The target is the DNA polymerase III subunit beta of Marinobacter sp.

Target sequence: MADLENPIIRQVCVALKRHQNILMAVIFGSVAEGTAQNTSDVDVAVLANDKLTAEQAIALIEDIAHATGRAVDLIDLRKAGQPVLSEIVAHGKQILGARSHWGDLIFRNVMDQEDFVPYQQRIIEGRRQAWINSQGPGFSESDS

Starting minibinder: NEKLEIIEKMRALVRQFRAEAGDDIDEGIFYPDLRDFFKDFLDEYDDLDELELYRLLYRKLRDFLRELFDKIDEASD

Folding the sequences together gives this model.
Amino acid sequence: MADLENPIIRQVCVALKRHQNILMAVIFGSVAEGTAQNTSDVDVAVLANDKLTAEQAIALIEDIAHATGRAVDLIDLRKAGQPVLSEIVAHGKQILGARSHWGDLIFRNVMDQEDFVPYQQRIIEGRRQAWINSQGPGFSESDS
Amino acid sequence: NEKLEIIEKMRALVRQFRAEAGDDIDEGIFYPDLRDFFKDFLDEYDDLDELELYRLLYRKLRDFLRELFDKIDEASD
């Protein structure tokens, strides 16, 4: 599942497993990209049974910070919106939880309609023709 | 890079579907069915390399939405 050669990821996983309510966790930012320096924060997103209370968020941050020796940015995936949701889906690495939760996260990102409407309106009009063409009989994805 | 493009194509595809289907979408069926599609896909295809996974996901999503659009057309008439 996770990049076990990265000790930061291993430490985060150990800390998160102490919390029974965590369904999925995702590392993102510099740690996930492999560009973290010794002073870099740890960017962690979690999906819990319910939205995190302030007490739950503080406990998670403290446990992760203790395990890693680093400052922690914690995102509650039940509250995440754009642009951070897109960043997590595009650049994050799932480190804990069932793959179906990752699928649900992709679903949420794909369904999010809050992007810049005027720009998206122009893109939609151009892509409307491509969508119509791709819906023809036995549409082709051939590169040739 | 290519993963990001595929994610944006999927977002665009769903936006185009919603724009074409409009108020004919039964959200009580569409939303859970599409959610399950994404969840089940990730469970089923756990041995593909990541880029291949996203390429396949896009194609499966397109097929899924096409079928759903056809059902909406039949129900709307």
């Amino acid at each position: 599942m996770a990049d076990l050669e990265n000790p930061i990821i291993r430490q985060v996983c150990v800390a998160l497993k102490r919390h029974q309510n965590i369904l999925m966790a995702v590392i993102f930012g510099s740690v996930a990209e492999g560009t973290a320096q010794n002073t870099s924060d740890v960017d962690v997103a979690v999906l819990a049974n319910d939205k995190l209370t302030a007490e739950q968020a503080i406990a998670l941050i403290e446990d992760i910070a203790h395990a890693t020796g680093r400052a922690v940015d914690l995102i509650d995936l039940r509250k995440a919106g754009q642009p951070v949701l897109s960043e997590i889906v595009a650049h994050g690495k799932q480190i804990l939880g069932a793959r179906s939760h990752w699928g649900d996260l992709i679903f949420r990102n794909v369904m999010d309609q809050e992007d810049f409407v005027p720009y998206q309106q122009r893109i939609i009009e151009g892509r409307r023709q491509a969508w119509i063409n791709s819906q023809g009989p036995g549409f082709s994805e051939s590169d040739s | 890079n290519e993963k990001l493009e595929i994610i944006e194509k999927m977002r665009a595809l769903v936006r185009q579907f919603r724009a074409e289907a409009g108020d004919d979408i039964d959200e009580g069926i569409f939303y859970p069915d599409l959610r399950d599609f994404f969840k089940d896909f990730l469970d089923e295809y756990d041995d593909l390399d990541e880029l291949e996974l996203y390429r396949l996901l896009y194609r499966k999503l397109r097929d899924f939405l096409r079928e759903l659009f056809d059902k909406i057309d039949e129900a709307s008439d």

All structures and binding effects described here are computed predictions, not measurements.

## Candidate 1

After L4E, D33A and K39H, the binder is predicted to hold the target more tightly than the starting design does. On helix 1, L4 only grazed the target's A90, whereas E4 rests against it and hydrogen-bonds to neighbouring H91. On helix 2, H39 keeps the lysine's contacts with target S100 and D104 and adds a hydrogen bond to D104. Position 33 makes no steady contact either way. The new hydrogen bonds plausibly help, though neither is tested alone. All three mutations carry forward.

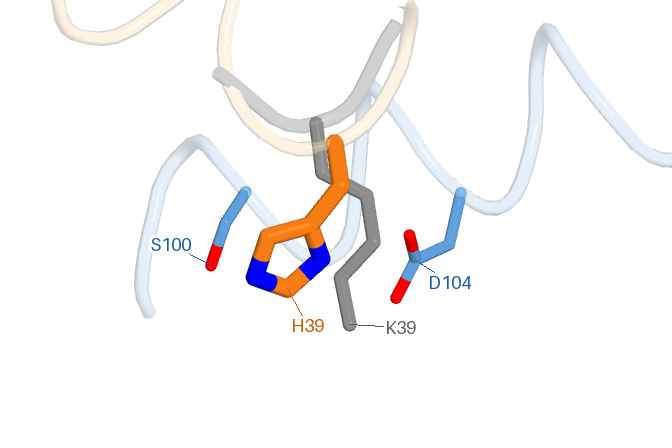
K39H beside target S100 and D104, with the old binder laid onto the new pose, the old side chain gray, the new one orange and target residues blue. In every panel, a dashed line is a polar contact in that particular model; only those that persist from model to model count as bonds in the text.

## Candidate 2

What R35K, F38I and H39M produce is much weaker predicted binding than the best design so far, candidate 1. All sit on helix 2. The smaller I38 loses target V110, and M39 gives up the hydrogen bond to target D104. K35 gains a salt bridge to that aspartate, apparently too little to compensate.

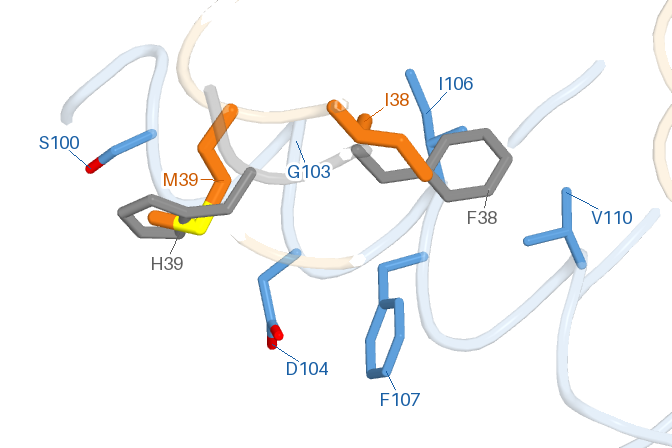
F38I and H39M against target S100, G103, D104, I106, F107 and V110.

## Candidate 3

For D24I, R62T and I72Y, the prediction is essentially unchanged binding, so candidate 1 stays. Target R128 loses its salt bridge with the binder's loop residue D24 and its contact with I72 on helix 3, while T62 drops a glancing touch on target Q135. These contacts look dispensable.

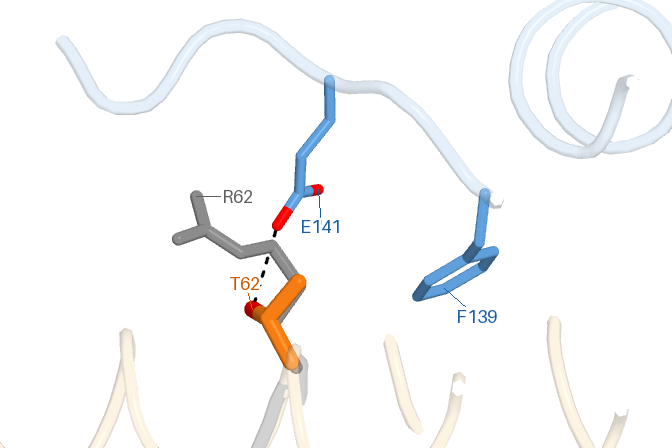
R62T near target F139 and E141, with the old binder laid onto the new pose.

## Candidate 4

After L42E, D43Q and D46N, the modelled binder holds on more loosely than candidate 1. L42, on helix 2, lay against target R99, W102 and G103, its backbone hydrogen-bonded to R99. Glutamate forms a salt bridge with R99 but loses that hydrogen bond and the other neighbours, suggesting that charge is a poor substitute for nonpolar packing here. Binder positions 43 and 46 change their contacts little.

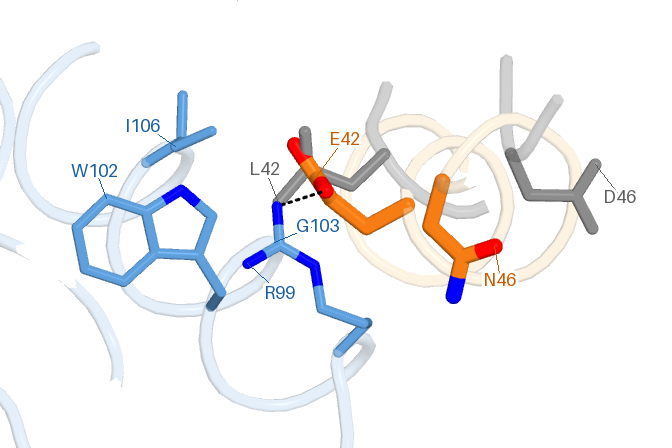
L42E and D46N with target R99, W102, G103 and I106.

## Candidate 5

V14L, Q16M and I25E produce much weaker computed binding than candidate 1. On helix 1, L14 reaches target M111 as well as V110, and M16 trades target W131 for I124; loop position 25 stays out of contact. The binder shifts, and L42 loses its backbone hydrogen bond to target R99. Extra bulk at position 14 may displace it, but the contacts don't single out a cause.

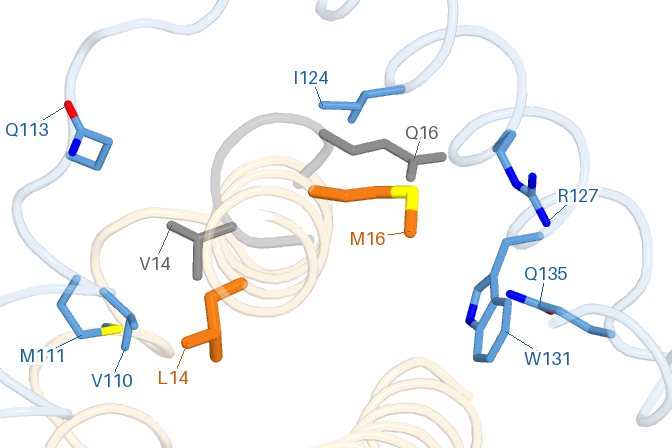
Q16M and V14L among target residues including V110, M111, I124 and W131.

## Candidate 6

For K3R, D24N and Y31R, predicted binding improves on candidate 1. Near the start of helix 1, K3 hydrogen-bonded to the backbone of target V89; R3 also bonds to the backbone of target A90 and G92 and leans on H91. Arginine's broad guanidinium group suits a cluster of backbone carbonyls, a plausible though unisolated source of the gain. Meanwhile N24 loses the salt bridge to target R128, and R31, on helix 2, keeps target M111 but leaves F107. This becomes the best design so far.

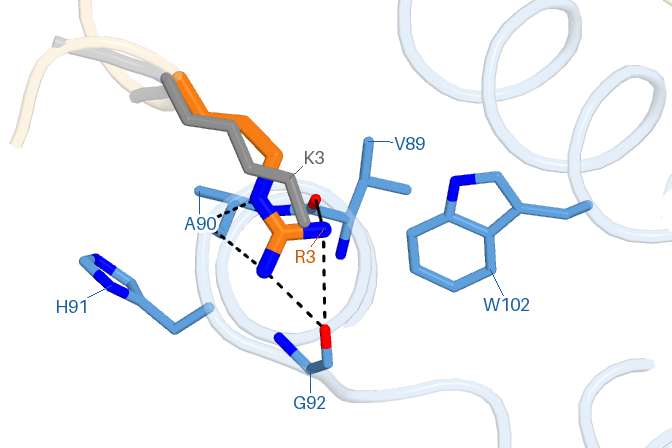
K3R beside target V89, A90, H91, G92 and W102, with the old binder laid onto the new pose.

## Candidate 7

After R3E, R15K and L42I, the binder is expected to hold on far more loosely than candidate 6. E3 cannot donate the arginine's hydrogen bonds and merely brushes target A90. K15, on helix 1, loses target F116 and the hydrogen bond to Q113, while I42 loses target W102 and the backbone bond to R99. With both helices losing contacts, the pose shifts.

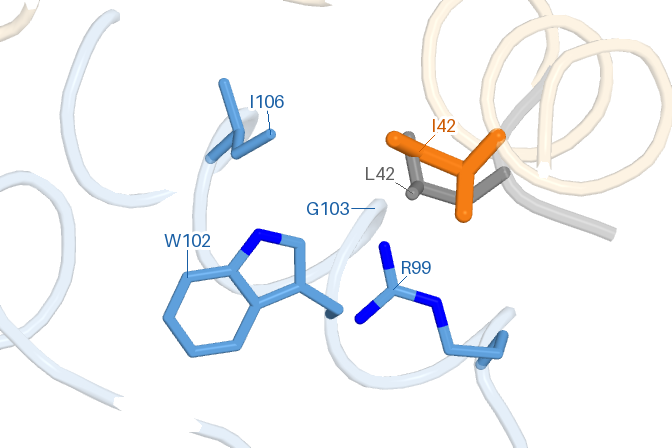
L42I with target R99, W102, G103 and I106.

## Candidate 8

What F38W, D46N and Y58F produce is weaker predicted binding than candidate 6. W38 meets the same target residues as phenylalanine, loop residue N46 still touches target R99, and position 58 on helix 3 stays out of contact. The binder's R11 loses its hold on target N109 and D112, perhaps because the larger ring alters the fit, but the local contacts don't explain the result.

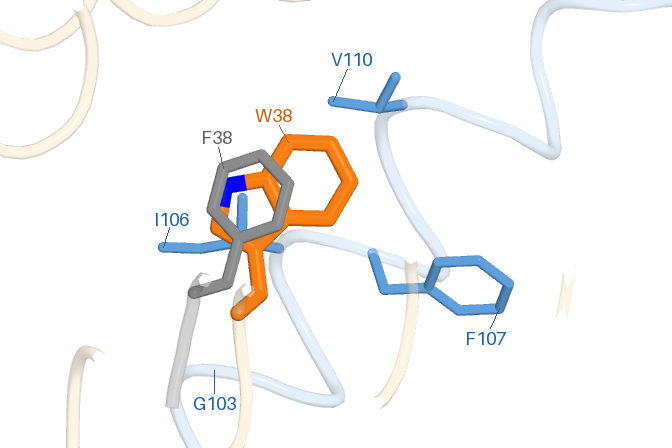
F38W against target G103, I106, F107 and V110.

## Candidate 9

For R15D, R35L and H39Y, predicted binding falls far below candidate 6, and the binder cannot be placed reliably. Previously R15 engaged target Q113 and F116, while R35 and H39 made a salt bridge and a hydrogen bond to target D104. Replacing these polar partners together is a likely cause.

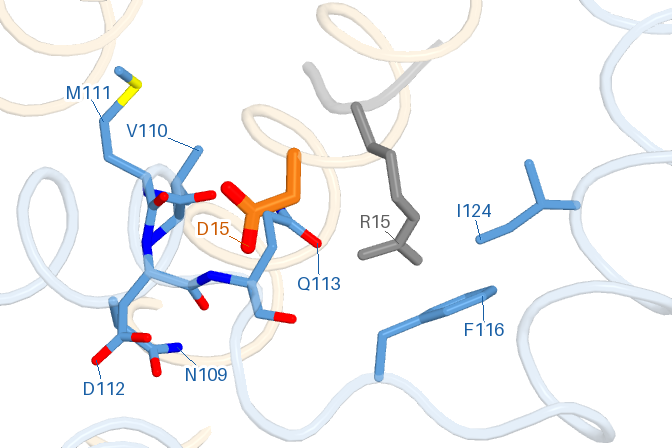
R15D near target Q113, F116 and their neighbours, with the variant laid onto the earlier design's pose.

## Candidate 10

After L42E, R59E and R62K, the modelled grip is looser than that of candidate 6. E42 again loses target W102 and G103 and the backbone bond to R99. On helix 3, E59 leaves target E141, as like charges would, and K62 leaves target Q135. The repeat casts further suspicion on glutamate at position 42.

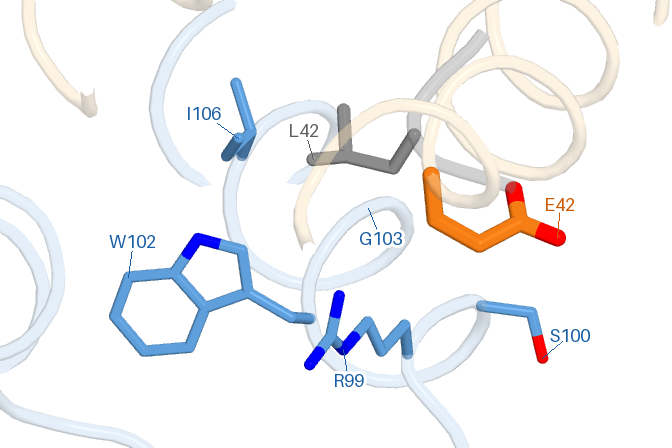
L42E with target R99, S100, W102, G103 and I106.

## Candidate 11

V14T, L34A and Y45L produce much weaker predicted binding than candidate 6, with no dependable placement of the binder. V14 had touched target V110, L34 had covered target F107 and M111, and the backbone of loop residue Y45 had bonded to target R99. A hydroxyl at position 14 and a truncated side chain at 34 probably suit this nonpolar patch poorly.

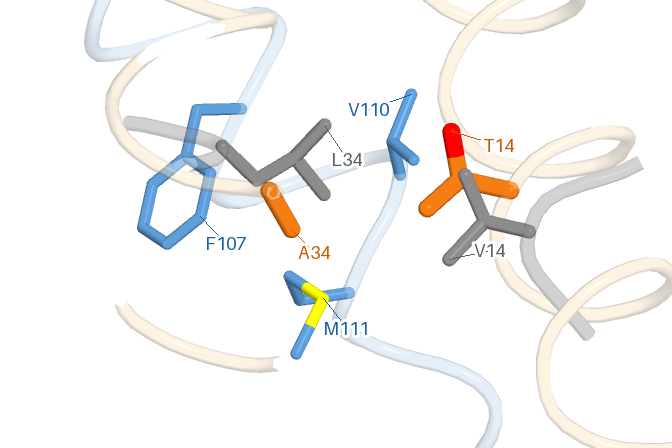
L34A and V14T near target F107, V110 and M111, with the variant laid onto the earlier design's pose.

## Candidate 12

For E4N, Q16E and R62F, computed binding is about level with candidate 6, which stays. F62 spreads over target W131, I132 and Q135, but the shorter N4 loses target H91, and E16 remains marginal. Gain and loss may cancel, or neither may matter much.

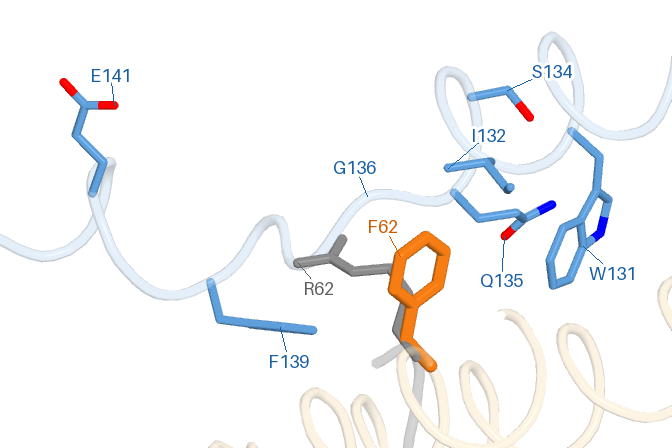
R62F among target residues including W131, I132 and Q135.

## Candidate 13

After R11Y, Y45H and R55N, the binder is predicted to hold about as tightly as candidate 6, and none is kept. On helix 1, Y11 hydrogen-bonds to target N109 and touches V110 and Q113, but lacks the arginine's links to target D112 and D115. H45 loses the backbone bond to target R99, N55 on helix 3 loses a faint touch on target S144, and the pose shifts. These polar links seem more negotiable than they look.

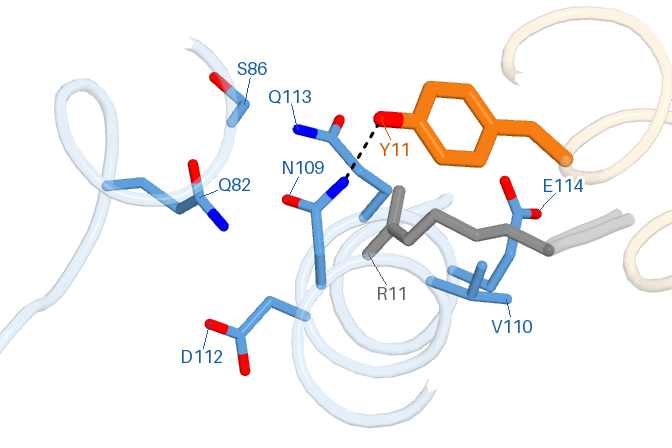
R11Y among target residues including N109, V110, D112 and Q113.

## Candidate 14

What E20D, L42M and F69K produce is essentially unaltered predicted binding, so candidate 6 stands. Although the pose shifts, M42 preserves all the leucine's contacts, as a flexible nonpolar chain of similar size might. D20, on helix 1, gives up only a light touch on target R128, and position 69 on helix 3 makes no steady contact.

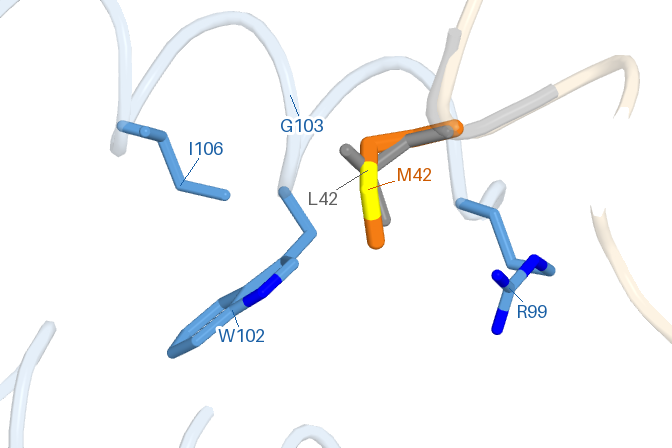
L42M with target R99, W102, G103 and I106.

## Candidate 15

For I7Y, F30N and L42V, the prediction is greatly weakened binding relative to candidate 6. Y7, on helix 1, gains hydrogen bonds to target S86 and N109, but the binder shifts and its R11 loses contacts with target N109 and D112. On helix 2, N30 leaves target M111 and V42 loses the backbone bond to target R99. The new hydrogen bonds apparently cannot repay the disruption.

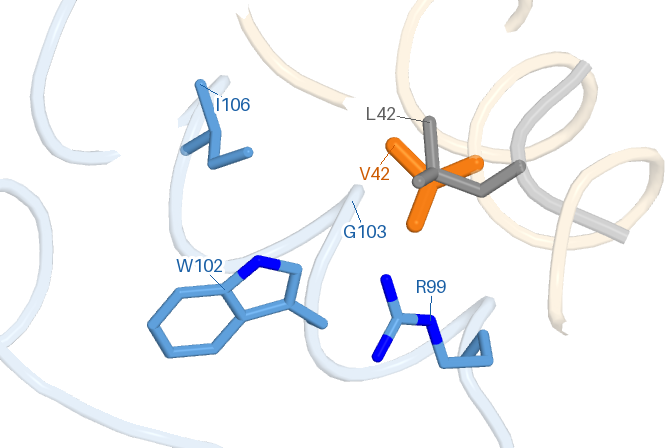
L42V with target R99, W102, G103 and I106.

## Candidate 16

After R35M, L42R and Y54F, the binder is expected to hold more loosely than candidate 6. M35 keeps target F107 but cannot form the salt bridge to D104. R42 makes no steady contact, possibly repelled by target R99. F54, on helix 3, touches target V89, W102 and I106 but lacks the hydroxyl that bonded to W102. The pose shifts, and any of these losses could contribute.

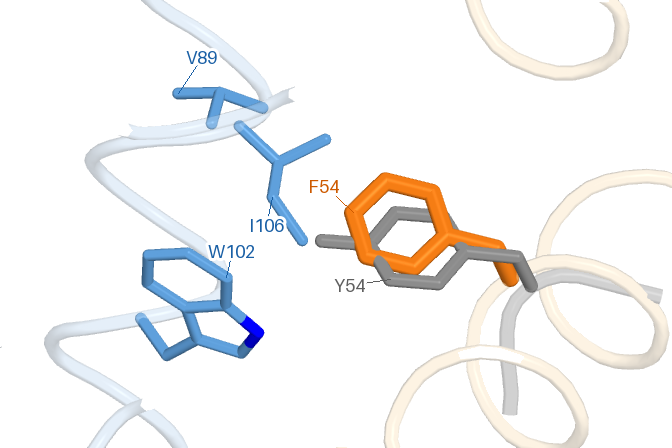
Y54F beside target V89, W102 and I106, with the old binder laid onto the new pose.

## The best design and what the predictions favor

Candidate 6 is the best overall, carrying K3R, L4E, D24N, Y31R, D33A and K39H. It is predicted to bind far better than the starting design, with a confidently modelled interface.

Final sequence: NEREEIIEKMRALVRQFRAEAGDNIDEGIFRPALRDFFHDFLDEYDDLDELELYRLLYRKLRDFLRELFDKIDEASD

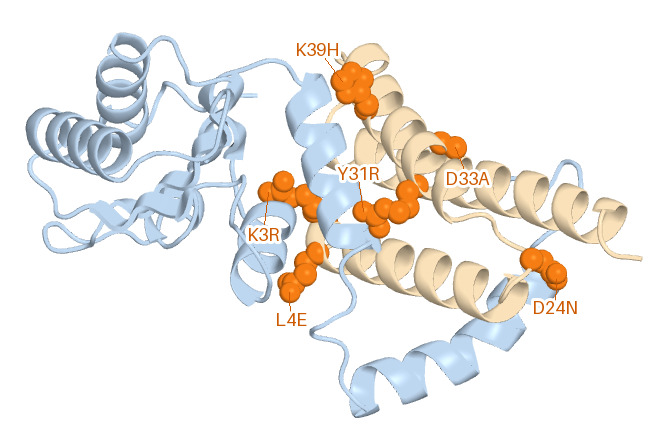
The final complex, with the target pale blue, the binder pale orange and side chains that differ from the start as orange spheres.

Because the mutations came in groups, preferences at single positions are inferences. The predictions favor a closely fitted nonpolar face against the target helix running from R99 to M111, supplied by the binder's V14, L34, F38 and leucine or methionine at 42. Around it they favor matched polar partners: R3 for the target backbone at V89, A90 and G92, R15 for target Q113, R35 and H39 for target D104, and perhaps E4 for target H91 and Y54 for target W102. Binder position 11 accepts arginine or tyrosine, and positions 24 and 62 appear tolerant.

The predictions disfavor charged or beta-branched side chains at binder position 42, acids at 3 and 15, changes of size or polarity at 14, 34 and 38, and removing the partners of target D104. An added contact is no guarantee of better predicted binding, particularly when this central fit is disturbed.